How does a binder grip a helical surface where acidic and basic side chains lie right beside small, nonpolar ones? It must cover the greasy parts without stranding polar groups away from water. That is the problem this NIPSNAP family protein from Actinomycetes poses for a nanobody. All structures and outcomes here are a structural model's predictions, plausible but untested by experiment.

Target: MSSYELRIYDAVPGRMADLCSRFREHTLELFTEHGIESLGYWVDAQDANRLVYLLRHSDAEASWASFKDDERWLAVKAASEQSGPLTTGITSMFLTPTAFSSMQ

Starting nanobody: QVQLVETGGGLVQPGGSLRLSCTASGFTKKIKFGTWYRQAPGKQRELVAVILGYDGGTNYTDSVRGRFTISRDNTKNMVYLQMNSLKPEDTAVYYCNVDYSKSWGQGTQVTVSS

Predicted starting complex, target first:
């Protein structure tokens, strides 16, 4: 059964472009390698520093564990934050489809 | 389609230096991500250094930090690893990778012994 995860990243002011570049050039590829399916990436229309994205998992616990232990991810994260963090906050919510959702 | 060729390895005494080069042929765009890995006999390949394409940010595994420097030249599609203050523990076959390529080169042997 698929599970869905909504994630919200609040970027440090001035770092949103770097955050988006890290997703575009690294995170999306590594997600795919770890079985994490990207469904969409958006910027909050009211807050240009807020990145919102939706993921689909077949096994979220296993996928996140393997992703978080990937030395390439750890190195990329450290390299991207060499001059300071990219985010001030991260929110995660796991979601179950309603019967009326086209995504099941 | 991407072919990776590592050069610059050799035999060196402890404390010595080597400069490794990685040529990425078949590549038509700027390198987004350059990495160096190494593999000692009987061990898994380990990541040594990374360089990001968009801002040049770098990171190193702890055992080489301060001694190794990764760099790149996108006009030549090349990634480099300057290795200073070499130790016997650095002995391994060194491999590069760019942009998460599934292809690997043959690697270049680095041997540090007195």
């Amino acid at each position: 059964m698929s599970s869905y995860e909504l994630r919200i990243y609040d970027a440090v002011p001035g770092r949103m472009a770097d955050l988006c570049s890290r997703f575009r050039e690294h995170t999306l590829e590594l997600f795919t390698e770890h079985g994490i399916e990207s469904l969409g990436y958006w910027v909050d229309a009211q807050d240009a520093n807020r990145l919102v994205y939706l993921l689909r998992h077949s096994d979220a616990e296993a996928s996140w564990a393997s992703f978080k232990d990937d030395e390439r991810w750890l190195a990329v994260k450290a390299a991207s934050e060499q001059s300071g963090p990219l985010t001030t906050g991260i929110t995660s919510m796991f979601l179950t489809p309603t019967a009326f959702s086209s995504m099941q | 389609q991407v072919q990776l060729v590592e050069t610059g390895g050799g035999l060196v005494q402890p404390g010595g230096s080597l400069r490794l080069s990685c040529t990425a042929s078949g590549f038509t765009k700027k390198i987004k991500f350059g990495t160096w890995y190494r593999q000692a006999p009987g061990k898994q390949r380990e990541l040594v250094a990374v360089i990001l394409g968009y801002d040049g940010g770098t990171n190193y595994t702890d055992s080489v930090r301060g001694r190794f420097t990764i760099s790149r030249d996108n006009t030549k599609n090349m990634v480099y690893l300057q290795m200073n203050s070499l130790k016997p523990e650095d002995t391994a076959v060194y491999y590069c990778n760019v942009d998460y390529s599934k292809s690997w080169g043959q690697g270049t042997q680095v041997t540090v012994s007195s």

Residues are numbered sequentially along each chain, not by an antibody scheme. Every swap is made in the binder's current lead, initially the starting nanobody.

## Variant 1: position 100

Were the binder to carry Tyr100→Phe, how would it fare against the current lead?

Prediction: Likely far worse. In CDR3, Tyr100 hydrogen-bonds to target His26 and rests against Glu29, Leu30 and Arg72. Phenylalanine keeps the ring but lacks the hydroxyl, and the variant cannot be placed reliably on the target. That suggests the hydrogen bond is an important anchor.

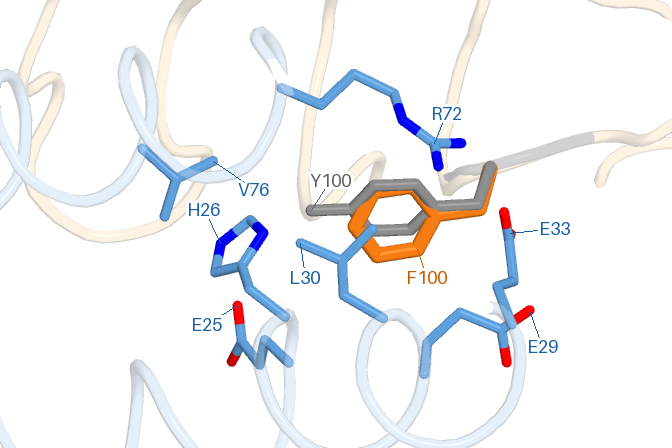
Tyr100→Phe, overlaid on the earlier design's pose near target His26, Glu29, Leu30 and Arg72, with the old side chain gray, the new one orange and target residues blue. In every panel, a dashed line is a polar contact in that particular model; some don't hold up in repeat predictions, and the text doesn't count them.

## Variant 2: positions 50 and 54

Does the Val50→Ile + Tyr54→His variant hold the target more tightly?

Prediction: Seemingly yes. Both positions lie in CDR2. The larger Ile50 reaches target Val76 as well as Ala75, while binder Phe33 and Leu52 lose touch with Val76. His54 keeps target Asp18 and Ser21 but gives up Arg22 and Glu25. Neither swap can be credited alone, and both enter the current lead.

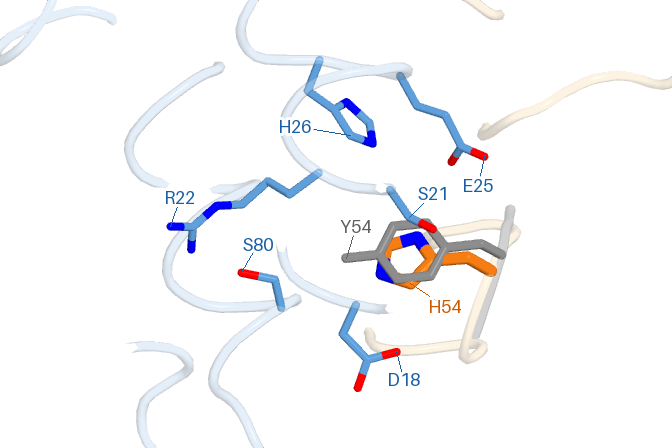
Tyr54→His beside target Asp18, Ser21, Arg22 and Glu25.

## Variant 3: position 54

What does His54→Phe do to affinity?

Prediction: Raises it greatly. Phe54 retains target Asp18 and Ser21 and adds Arg22 and Ser80. A nonpolar ring can lie along the carbon stretches of polar side chains without needing hydrogen-bond partners of its own, which may explain the gain. Phe54 joins the current lead.

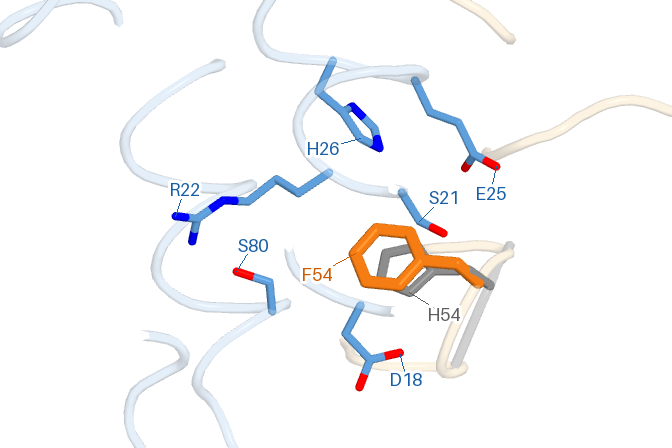
His54→Phe among target Asp18, Ser21, Arg22 and Ser80.

## Variant 4: position 59

How would a binder with Asn59→Gly compare with the current lead?

Prediction: Likely far worse. Asn59, in CDR2, covers target Ala75, Ala78 and Ala79, whereas glycine only grazes Ala75 and Ala79. Binder Tyr100 also loses target Arg72, and binder Glu46 comes near the like-charged target Glu71. The flat alanine patch probably needs a side chain to cover it.

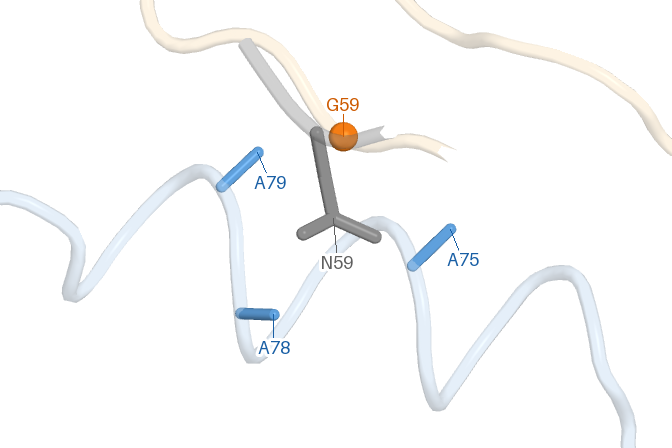
Asn59→Gly opposite target Ala75, Ala78 and Ala79.

## Variant 5: position 52

Does Leu52→Met tighten the binder's hold?

Prediction: Seemingly not; its grip loosens sharply. Leu52, in CDR2, sits against target His26, Ala79 and Ser80. Methionine keeps the first two and trades Ser80 for Val76. So modest a change hardly explains the drop, though a flexible chain may cost more to fix in place than branched leucine.

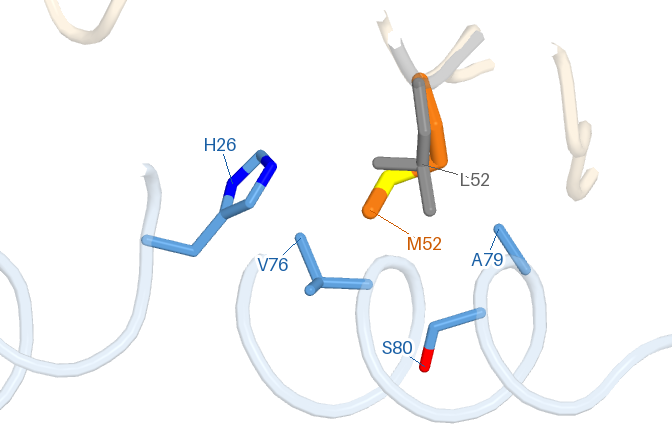
Leu52→Met amid target His26, Val76, Ala79 and Ser80.

## Variant 6: positions 54 and 58

What effect does Phe54→Tyr + Thr58→Ser have on affinity?

Prediction: Lowers it greatly. Tyr54 stays on target Asp18 and Ser21 but loses Arg22 and Ser80. Ser58, in CDR2, preserves threonine's backbone hydrogen bond to target Gln82. The visible damage is at position 54, although the pairing prevents a firm assignment of blame.

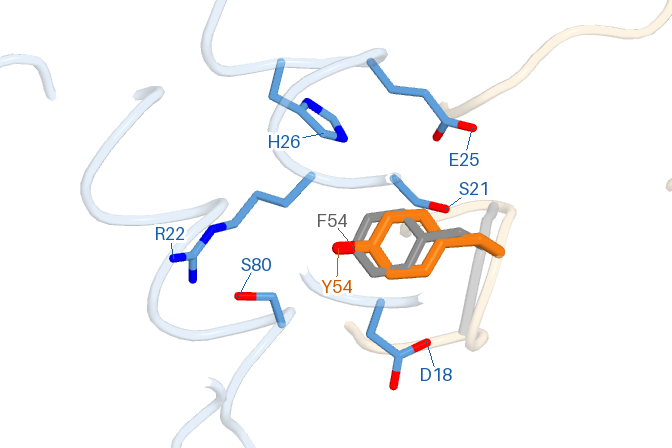
Phe54→Tyr near target Asp18, Ser21, Arg22 and Ser80.

## Variant 7: positions 33 and 59

With Phe33→Ser + Asn59→Val, how would the binder fare against the current lead?

Prediction: Likely far worse. Phe33, in CDR1, leans on target His26, which little serine scarcely reaches. Val59 covers the same target alanines as asparagine. Binder Leu52 gains target Val76, but framework Leu47 slips off target Arg72 and Ala75. Lost bulk at position 33 is a plausible cause, but Val59 may contribute.

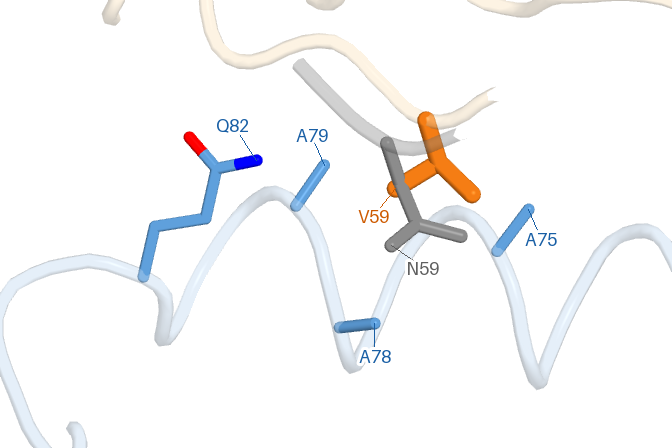
Asn59→Val facing target Ala75, Ala78 and Ala79.

## Variant 8: position 33

Does the Phe33→Tyr variant grip more firmly?

Prediction: Seemingly not; its hold is much weaker. Phenylalanine lies against target His26, but with tyrosine no dependable bound arrangement emerges, so there are no new contacts to read. The spot may lack room, or a partner, for the added hydroxyl.

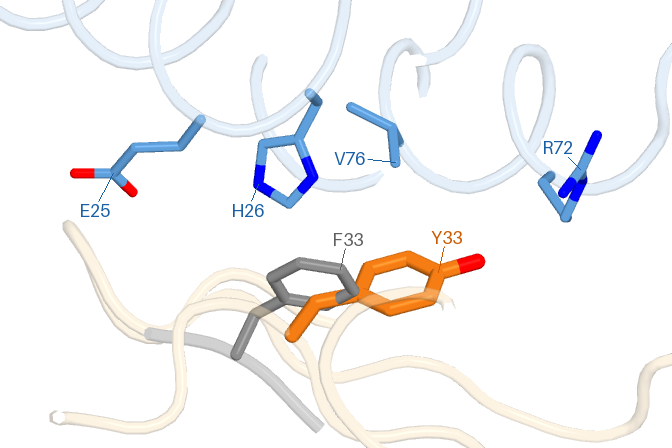
Phe33→Tyr near target Glu25, His26, Arg72 and Val76.

## Variant 9: position 57

How does Gly57→Met affect affinity?

Prediction: Lowers it greatly. Gly57, in CDR2, only brushes target Ala79 and Gln82, while methionine settles against both. Binder Leu52 gains target Val76, but binder Asn59 loses target Ala78. The added contact does not pay, perhaps because this loop relies on backbone angles that come easily only to glycine.

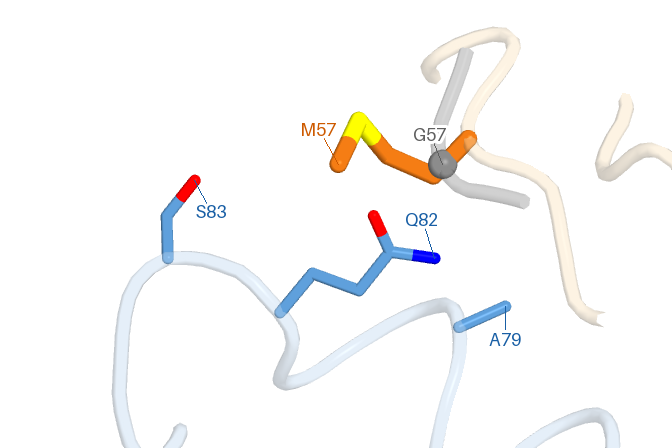
Gly57→Met beside target Ala79, Gln82 and Ser83.

## Variant 10: positions 33, 50 and 53

Were the binder to carry Phe33→Leu + Ile50→Val + Gly53→Ser, how would it compare with the current lead?

Prediction: Likely better. Leu33 keeps target His26 and adds Val76, while the restored Val50 withdraws from Val76 to touch only Ala75. In CDR2, Ser53 grazes target Glu25, where glycine had no steady contact.

Neighboring binder residues shift too. Leu52 exchanges target His26 for Val76, and Phe54 gives up target Ser80 for Glu25 and His26. The nonpolar cluster may fit better as a whole, but no single swap is isolated. All three enter the current lead.

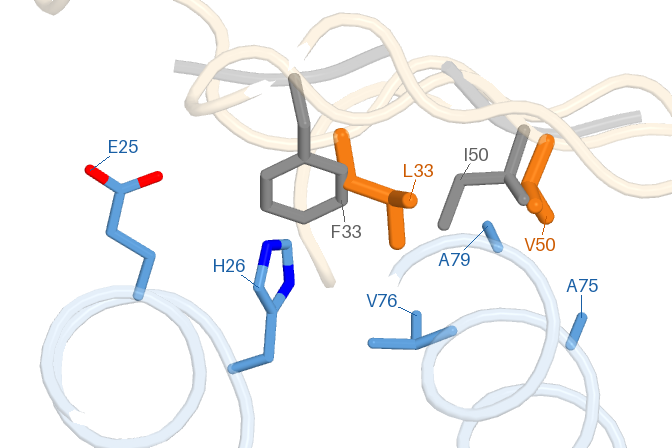
Ile50→Val + Phe33→Leu around target His26, Ala75 and Val76.

## Variant 11: position 54

Does Phe54→Tyr on its own strengthen the hold?

Prediction: Seemingly not; its grip loosens. Phe54 now spans target Asp18, Ser21, Arg22, Glu25 and His26, and tyrosine keeps all but His26. Its hydroxyl finds no hydrogen bond on the target, so it probably shifts the ring or sheds water without compensation.

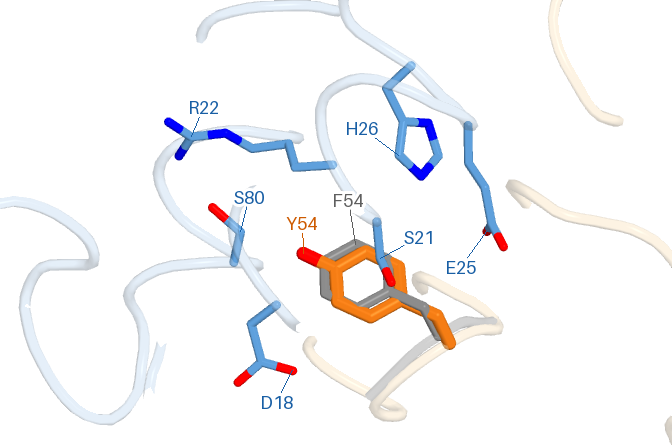
Phe54→Tyr along target Asp18, Ser21, Arg22, Glu25 and His26.

## Variant 12: position 52

What does Leu52→Met do to affinity in these new surroundings?

Prediction: Lowers it greatly. Methionine keeps leucine's contacts with target Val76, Ala79 and Ser80 and adds His26. Binder Asn59 loses target Ala78, while binder Asp55 moves away from the like-charged target Asp18. These contacts do not account for so large a fall, but the same result in two settings points to a preference for leucine's shape.

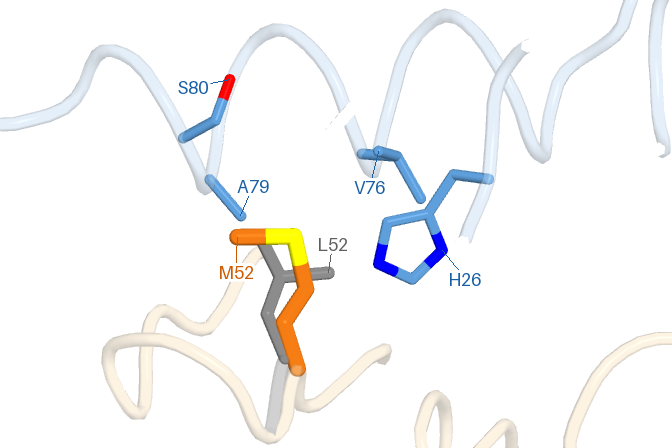
Leu52→Met next to target His26, Val76, Ala79 and Ser80.

## Variant 13: positions 54 and 58

How would Phe54→Tyr + Thr58→Lys fare against the current lead?

Prediction: Likely worse. Tyr54 touches the same target residues as phenylalanine, and Lys58 keeps the backbone hydrogen bond to target Gln82 without forming a salt bridge. The contacts leave the decline unexplained, though it agrees with the effect of Tyr54 alone.

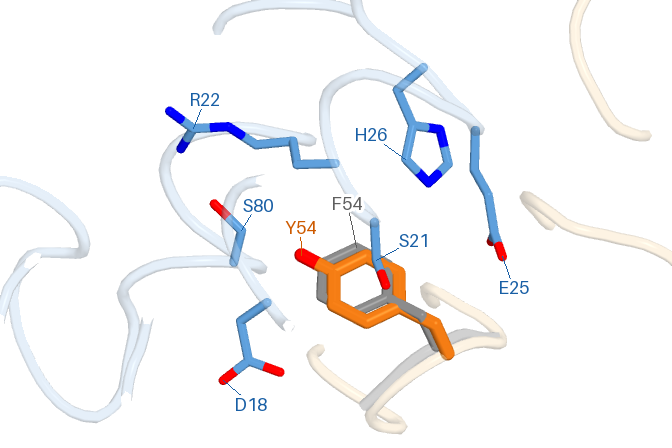
Phe54→Tyr against target Asp18, Ser21, Arg22, Glu25 and His26.

## Variant 14: positions 53 and 54

Does the Ser53→Pro + Phe54→Asp variant cling more tightly?

Prediction: Seemingly not; its grip weakens drastically. Ser53 skims target Glu25 and Phe54 lies along the same helix, but the variant has no trustworthy placement. Aspartate would replace the ring with a negative charge near target Asp18 and Glu25, and proline restricts the loop's backbone. Either could be responsible.

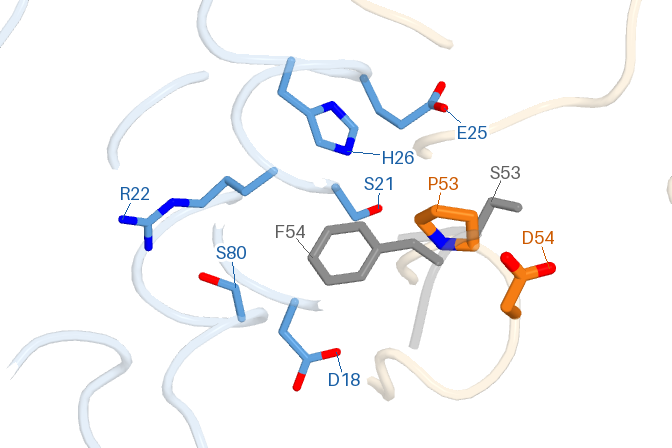
Ser53→Pro + Phe54→Asp near target Asp18, Arg22, Glu25 and His26.

## Variant 15: positions 32 and 54

What happens to affinity with Lys32→Arg + Phe54→Trp?

Prediction: It falls. In CDR1, Lys32 simply rests on target Glu25. Arginine adds a hydrogen bond to that residue's backbone and a salt bridge to target Glu29. Trp54 hydrogen-bonds to target Asp18 and trades Glu25 for Ser80, while binder Asp55 moves away from Asp18.

These mostly attractive changes do not explain the outcome. Polar bonds at an exposed surface may only replace bonds to water, and tryptophan may fit less well, but the two swaps cannot be separated.

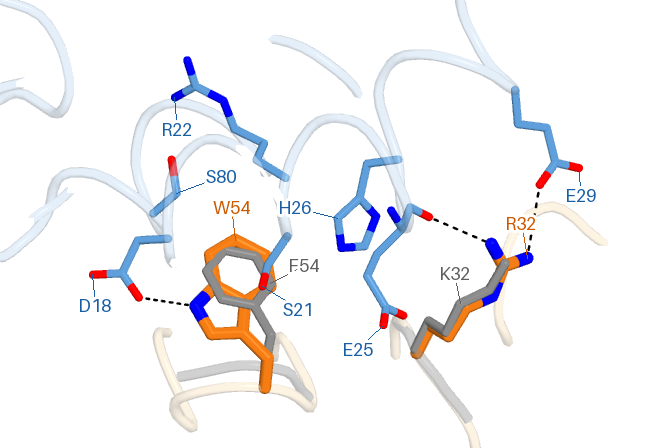
Lys32→Arg + Phe54→Trp beside target Asp18, Glu25, Glu29 and Ser80.

## Variant 16: position 57

Were the binder to carry Gly57→Ala, how would it stand against the current lead?

Prediction: Likely worse. Alanine presses on target Ala79 but loses glycine's faint touch on Gln82. As with methionine here, binder Asn59 parts from target Ala78. Even a methyl group appears to unsettle this stretch of CDR2.

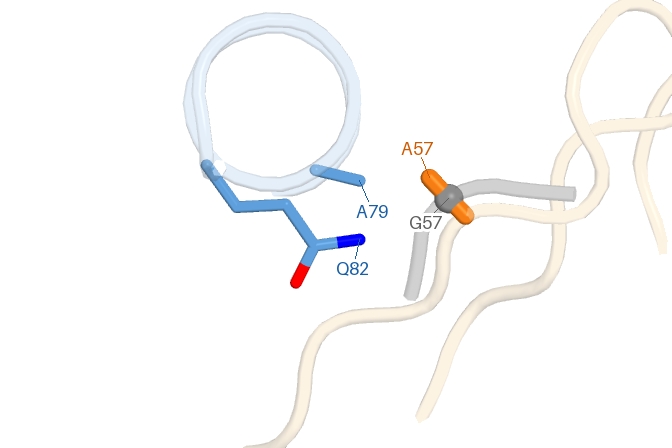
Gly57→Ala near target Ala79 and Gln82.

## What the target asks of a binder

The best design is variant 10, predicted to bind far better than the starting nanobody, with a confidently modelled interface. Its net changes are Phe33→Leu + Gly53→Ser + Tyr54→Phe.

Final nanobody: QVQLVETGGGLVQPGGSLRLSCTASGFTKKIKLGTWYRQAPGKQRELVAVILSFDGGTNYTDSVRGRFTISRDNTKNMVYLQMNSLKPEDTAVYYCNVDYSKSWGQGTQVTVSS

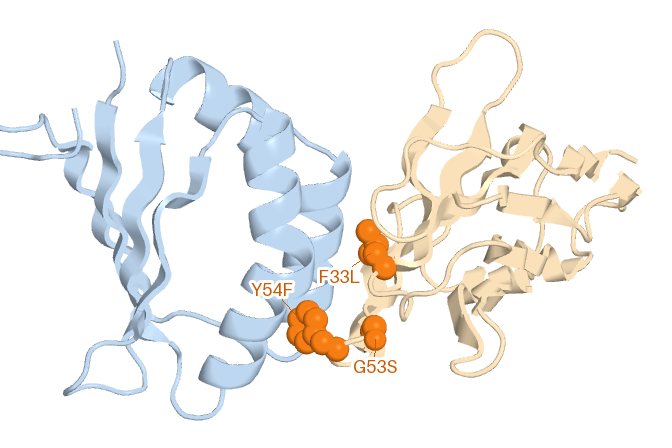
The whole final complex, with the target pale blue, the binder pale orange and side chains that differ from the start as orange spheres.

The predictions favor a compact nonpolar cluster of binder Leu33, Val50 and Leu52 over target His26, Ala75, Val76 and Ala79. Beside it, they favor a plain phenyl ring at binder position 54, lying along the target helix from Asp18 to His26, and a tyrosine at 100 that can hydrogen-bond to His26. Position 59 appears to need a side chain over the target's alanines, and position 57 does best as glycine. Binder Leu47 and Thr58 supply backbone hydrogen bonds to target Glu71 and Gln82, respectively.

The predictions disfavor removing the hydroxyl at binder position 100, adding one to a ring at 33 or 54, methionine at 52, and either side chain tried at 57. Serine at 33, proline at 53, and aspartate or tryptophan at 54 are suspect, though each is seen only alongside another swap. Despite this target's many charges, the predictions favor a close fit over simply adding contacts or polar bonds.